A binder for this site on a bacterial HicA family toxin has to deal with mixed chemistry. Lysines and glutamates lie close to small or nonpolar residues, across helices and the loops beside them, so one compact surface must accommodate both charges as well as greasy patches.

Target sequence: MIPPKRLIRALKKAGFVIIRQKGSHVAMKNIENGLTTSVPQHPGNLKKGLFKAILKQANITEDELRKLL

Starting nanobody: QVQLQQSGGGLVQAGGSLRLSCAASGRTSDILAVGWFRQAPGKEREFVGGISRIRDRTTYADSVRGRFTISRDDAKATVYLQMNSLKPEDTAVYYCATREIMFVSLSPSRYSIWGQGTQVTVSS

The two are predicted to dock like this:
Amino acid sequence: MIPPKRLIRALKKAGFVIIRQKGSHVAMKNIENGLTTSVPQHPGNLKKGLFKAILKQANITEDELRKLL
Amino acid sequence: QVQLQQSGGGLVQAGGSLRLSCAASGRTSDILAVGWFRQAPGKEREFVGGISRIRDRTTYADSVRGRFTISRDDAKATVYLQMNSLKPEDTAVYYCATREIMFVSLSPSRYSIWGQGTQVTVSS
Repeated sequence: MIPPKRLIRALKKAGFVIIRQKGSHVAMKNIENGLTTSVPQHPGNLKKGLFKAILKQANITEDELRKLL
Repeated sequence: QVQLQQSGGGLVQAGGSLRLSCAASGRTSDILAVGWFRQAPGKEREFVGGISRIRDRTTYADSVRGRFTISRDDAKATVYLQMNSLKPEDTAVYYCATREIMFVSLSPSRYSIWGQGTQVTVSS
């Protein structure tokens, strides 16, 4: 669906900052509302189910994400 | 790389109306939220209202709710502040400011680019 780097860039536009990188995962926290999520940085695109779970944790709809890309 | 040009201020009688404009140029796709602030002499800038381009949501300070309306024209990269039922206490320099983050913020420190300011004077 989408490369992890593109998702991370979009999450930054939604107010998330990187707070920690643990191996292949990037932990992010939203400075506006305190929500957290974790984005894996494996090669290739994120699987659809994981992508949706990340967005749900971030409280961002798919439509909102599309506008941030 | 974004520039903001404000217009529409001036002198108006109490009860009157004004519309302020905030026209953006440059990399306008980077603008995700716009806030309006005002500053009366001797006071700190205070939040008036704002609009998120992503959530298409407006937010207003309690002191202006119901009297002020924010709208946008994406084709002109312009945000408007319609001010109705103006009162002498609305007298201030009004500023628009932009964020590259989708949320409107009440804090001026969260905004990166500011317009030049427009004087609004409301007489009794």

Numbering runs sequentially along each chain, without an antibody scheme. All structures and binding effects here were computed, and confirming them would take experiments.

In the starting model, the binder's L32, in CDR1, rested on target K13. In CDR2, I54 lay against target E64, K67 and L68, while R55 paired with target E64. In CDR3, R99 formed a salt bridge with target E32, and residues 101 to 103 covered target K13 to G15.

## Step 1: positions 101 and 103

Mutating I to T at position 101 and F to R at position 103 left predicted affinity about the same. The threonine kept contact with target G15 and added K13, but the arginine only brushed target A14 and E32, where the phenylalanine had packed. The starting design remained the baseline.

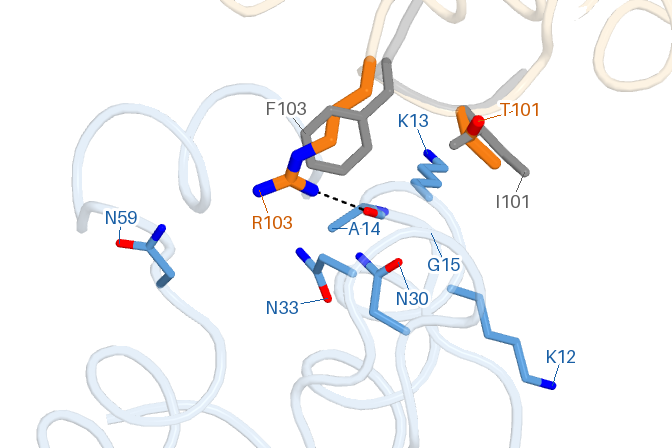
I to T at position 101 and F to R at position 103, with old side chains gray, new ones orange, and target residues including K13 and A14 blue. These views use one predicted model apiece and draw its polar contacts as dashes; the description keeps to bonds found in a majority of the models.

## Step 2: positions 99 and 103

R to L at position 99 with F to Q at position 103 gave a predicted loss. Leucine could not keep the salt bridge to target E32, which may have outweighed the glutamine's new hydrogen bond to the backbone of target A14.

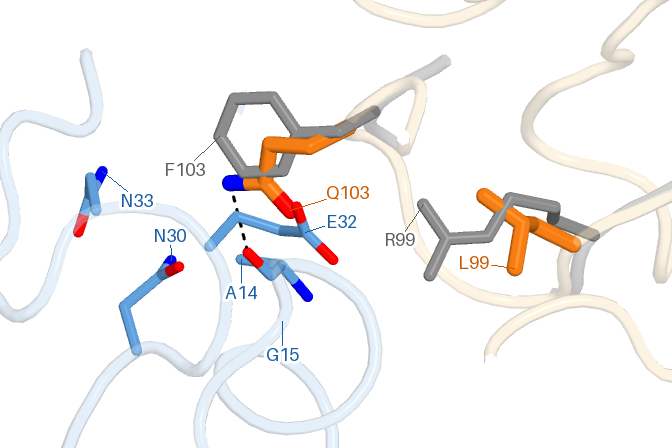
R to L at position 99 and F to Q at position 103, near target A14 and E32.

## Step 3: positions 55 and 103

With R to W at position 55 and F to W at position 103, the nanobody was predicted to bind far more weakly. It could not be placed reliably. Losing the charge that paired with target E64, or adding bulk beside target A14, may have been responsible.

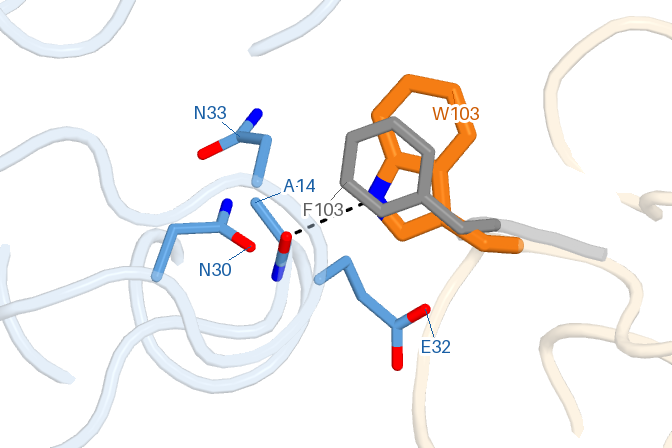
F to W at position 103, near target A14 and E32.

## Step 4: positions 32 and 101

L to Y at position 32 and I to D at position 101 sharply decreased predicted affinity. The old side chains had touched target K13 and G15, respectively. No dependable structure emerged, but a larger ring or a partly buried charge could have disturbed that fit.

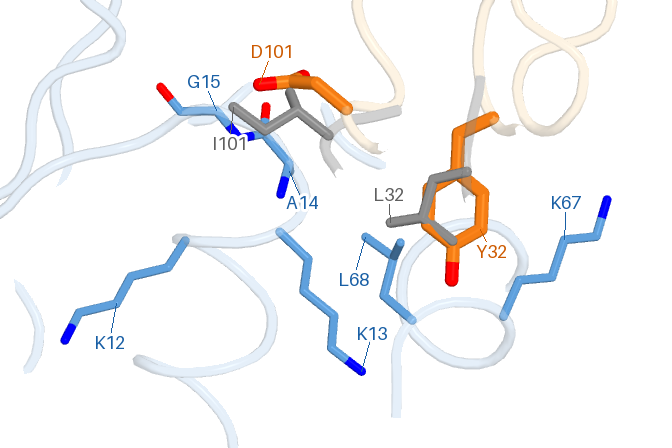
L to Y at position 32 and I to D at position 101, near target K13 and G15.

## Step 5: positions 55 and 106

R to Q at position 55 and L to T at position 106 brought a predicted gain and became the baseline. The arginine had engaged target E64 and the N59 backbone. Glutamine simply hydrogen-bonded to E64, while the binder's neighboring D56 gained a salt bridge to target K67. Position 106 made no steady contact before or after, so the CDR2 rearrangement was a plausible cause, though neither mutation was tried alone.

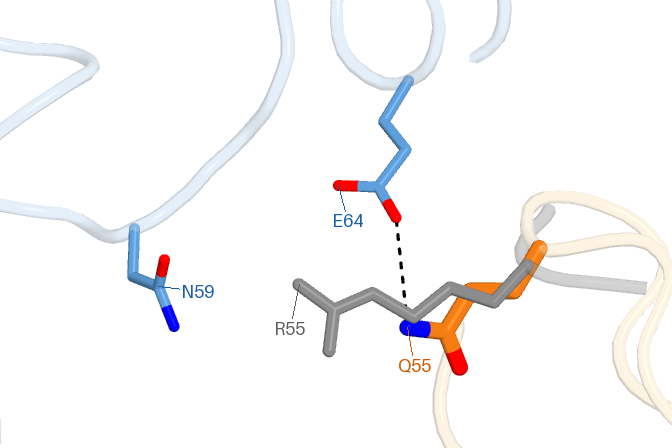
R to Q at position 55, near target N59 and E64.

## Step 6: positions 100 and 110

Predicted binding hardly moved after E to F at position 100 and R to W at position 110. Either residue at 100 only grazed target K13. Tryptophan exchanged the baseline's salt bridge between R110 and target E32 for packing against target I31 and E32, perhaps an even trade. Neither mutation was kept.

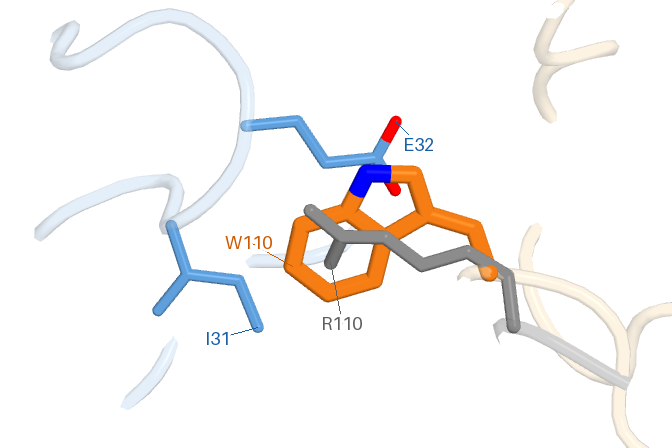
R to W at position 110, near target I31 and E32.

## Step 7: positions 99 and 103

R to E at position 99 with F to Q at position 103 made binding much less likely, by the model. The binder's placement became uncertain. Step 2 had included the same glutamine, so repulsion between the new glutamate and target E32 was a reasonable suspect.

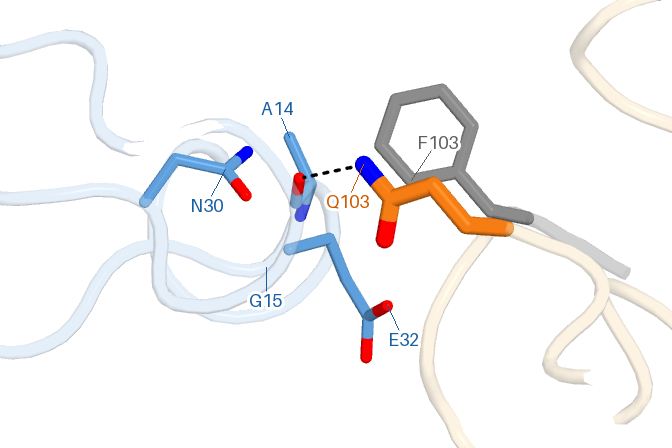
F to Q at position 103, near target A14 and E32.

## Step 8: positions 32 and 101

L to I at position 32 and I to Y at position 101 produced a large predicted loss, with no trustworthy complex. Both original residues had leaned on target K13. Altered branching at 32 or a bulky ring beside target G15 might have fitted poorly.

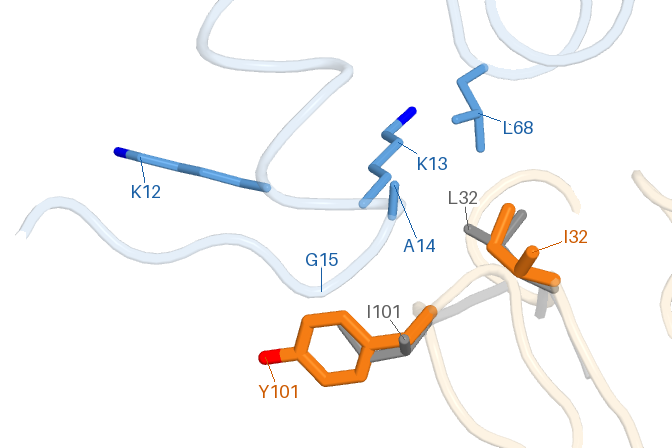
L to I at position 32 and I to Y at position 101, near target K13 and G15.

## Step 9: positions 101 and 103

I to T at position 101 and F to R at position 103 returned, and this time the design was predicted to bind better. Threonine preserved the packing on target K13 and G15. Arginine gave up the ring's contact with target E32 and hydrogen-bonded to the backbone of target N59. That bond had been absent in step 1, when the baseline's R55 held the same backbone, so step 5 may have freed it. This became the baseline.

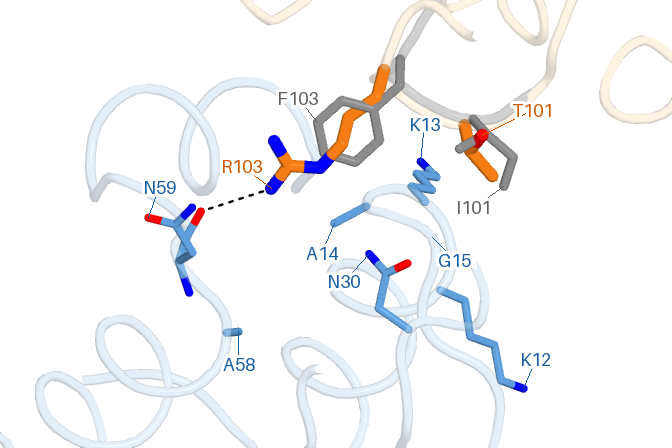
I to T at position 101 and F to R at position 103, near target G15 and N59.

## Step 10: positions 54 and 103

After I to K at position 54 and R to G at position 103, predicted affinity fell steeply, leaving no clear binding mode. Lysine would have brought positive charge beside target K67, and glycine had no side chain to reach target N59.

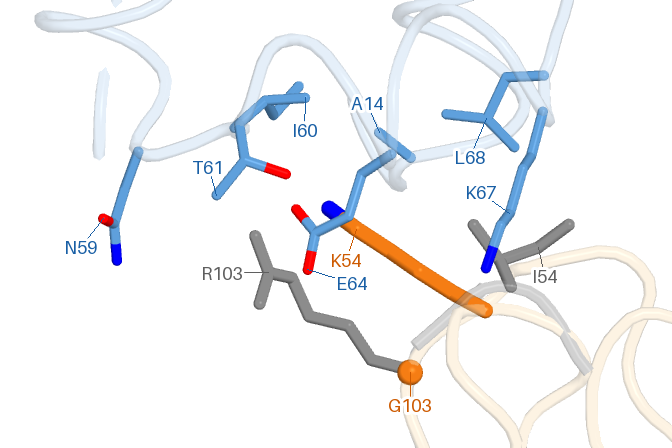
I to K at position 54 and R to G at position 103, overlaid on the earlier design's pose near target N59, E64 and K67.

## Step 11: positions 32 and 56

The variant with L to I at position 32 and D to N at position 56 was predicted to bind much worse. Its geometry was unresolved, but neutral asparagine could not keep the salt bridge to target K67, and isoleucine may have upset packing on target K13.

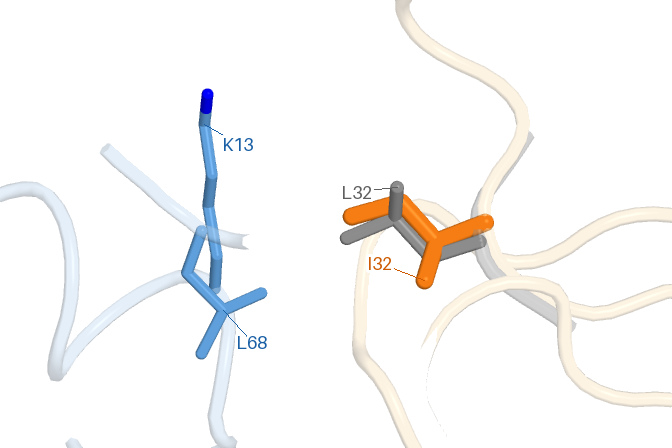
L to I at position 32, near target K13 and L68.

## Step 12: positions 54 and 103

I to T at position 54 and R to I at position 103 led to a large predicted loss and an unreliable structure. Threonine offered less nonpolar surface to target E64, K67 and L68, while isoleucine's side chain could not hydrogen-bond to target N59. Either could have mattered.

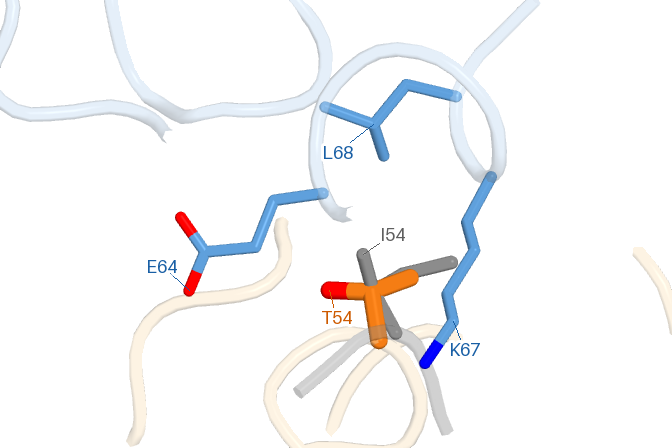
I to T at position 54, near target E64, K67 and L68.

## Step 13: positions 54 and 56

I to W at position 54 plus D to W at position 56 left the nanobody far less likely to bind, by the model. No convincing arrangement appeared. Two large rings probably crowded the target helix, besides removing the charge partner of its K67.

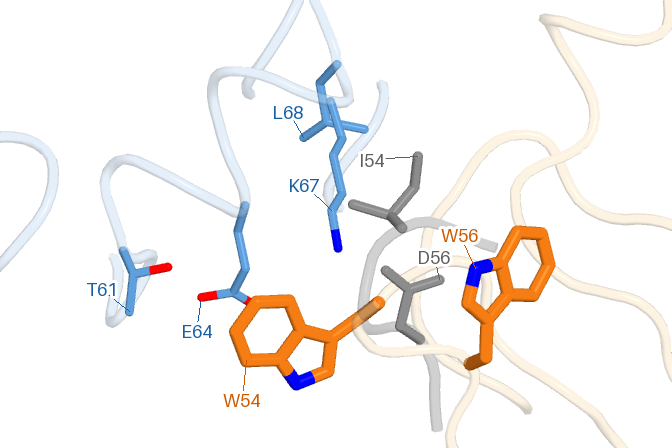
I to W at position 54 and D to W at position 56, near target E64 and K67.

## Step 14: positions 99 and 110

With R to K at position 99 and R to M at position 110, the design was predicted to bind more tightly and became the baseline. Both arginines had formed salt bridges with target E32. Now lysine kept that pairing, methionine only skimmed target I31 and E32, and the binder's T101 gained a hydrogen bond to the glutamate. One cation and a hydroxyl may have suited it better than competing arginines.

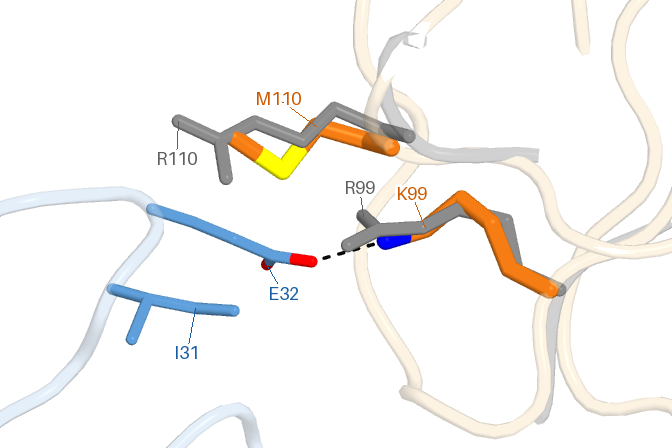
R to K at position 99 and R to M at position 110, near target I31 and E32.

## Step 15: positions 54 and 101

I to Y at position 54 and T to W at position 101 greatly decreased predicted affinity, and the model settled on no credible complex. Tryptophan removed the hydroxyl that bonded to target E32, and either ring may have been too large for its spot.

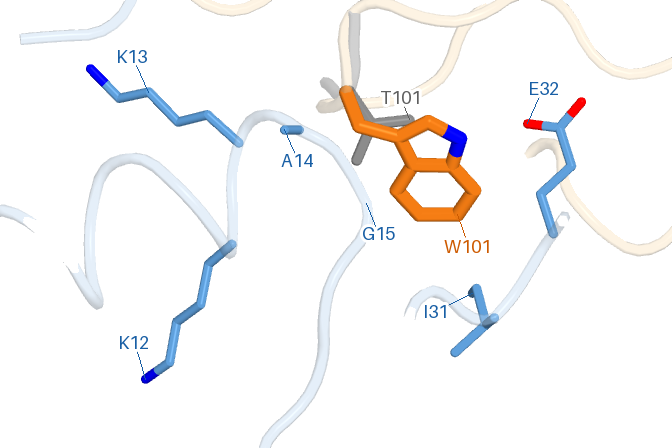
T to W at position 101, near target K13, G15 and E32.

## Step 16: positions 55 and 99

Q to R at position 55 with K to H at position 99 was predicted to bind far worse. The new contacts were too uncertain to read. Histidine, mostly neutral at physiological pH, probably replaced lysine poorly at target E32, and the arginine may also have contributed.

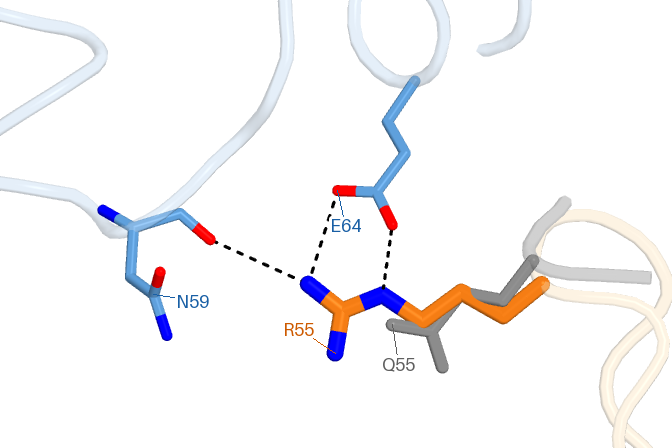
Q to R at position 55, near target N59 and E64.

## Step 17: positions 55 and 110

Q to R at position 55 and M to R at position 110 gave a large predicted loss. R110 hydrogen-bonded to the backbone of target I31, and R55 regained its original contacts with target E64 and N59. However, the binder's D56 lost target K67 and its R103 lost target N59, suggesting that R55 displaced other useful interactions.

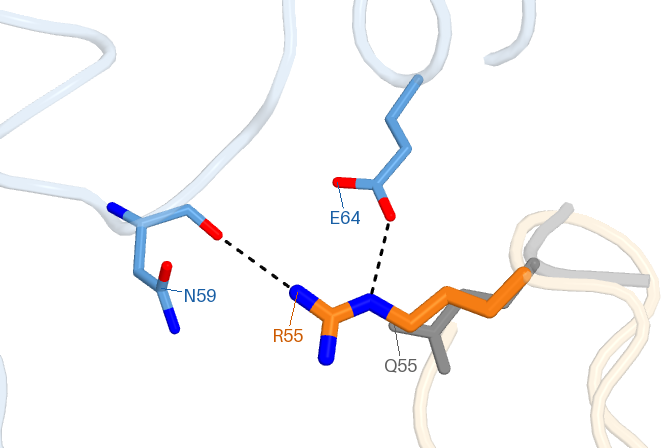
Q to R at position 55, with target N59 and E64.

## Step 18: positions 55 and 103

Following Q to R at position 55 and R to Q at position 103, predicted affinity dropped markedly. Glutamine kept a bond to the backbone of target A14 and touched target E32, but let go of target N59. R55 again engaged target N59 and E64, and again the binder lost the D56 salt bridge and M102's packing on E64, a possible shared cause.

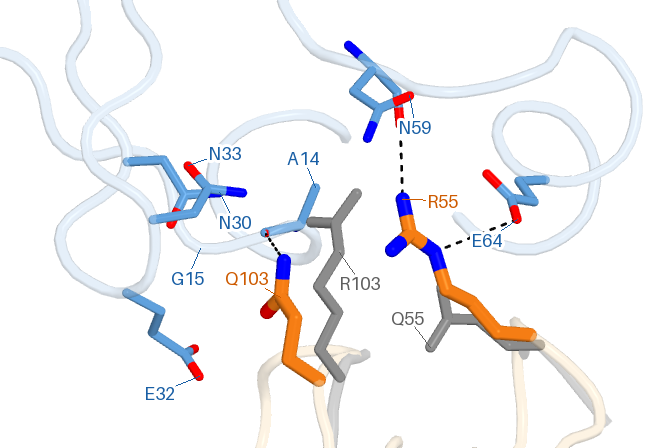
Q to R at position 55 and R to Q at position 103, near target A14, N59 and E64.

## What this target wants

The best design came from step 14 and was predicted to bind far better than the start. It carried Q55, K99, T101, R103, T106 and M110.

Final sequence: QVQLQQSGGGLVQAGGSLRLSCAASGRTSDILAVGWFRQAPGKEREFVGGISRIQDRTTYADSVRGRFTISRDDAKATVYLQMNSLKPEDTAVYYCATKETMRVSTSPSMYSIWGQGTQVTVSS

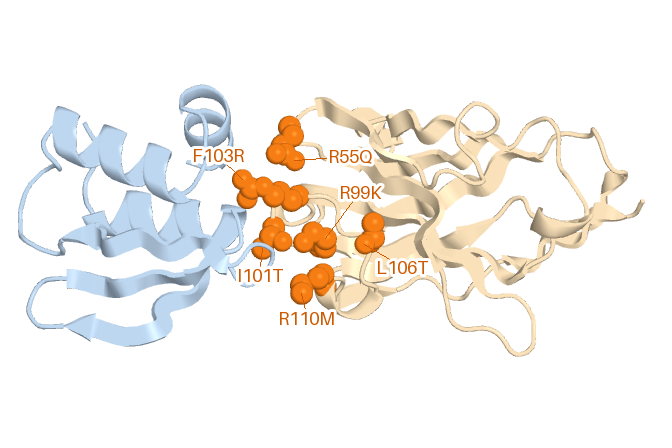
The final complex, with the target pale blue, the binder pale orange, and side chains that differ from the start as orange spheres.

Because mutations came in pairs, preferences at single positions remain inferences. In CDR2, the predictions favored a medium-sized aliphatic residue at 54 against target E64, K67 and L68, a neutral hydrogen-bonding residue at 55 for target E64, and an acid at 56 for target K67.

In CDR3, they favored a cation at 99 and a small hydroxyl-bearing residue at 101, both meeting target E32, with uncharged methionine nearby at 110. Arginine at 103 reached the backbone of target A14 and N59, and was favored once 55 was glutamine. The binder's M102, never mutated, bonded backbone to backbone with target K13 and packed against target A14, E64 and L68.

The predictions argued against replacing the binder's L32 or I54, removing the charges at 56 or 99, placing large rings or an acid at 101, and restoring arginine at 55.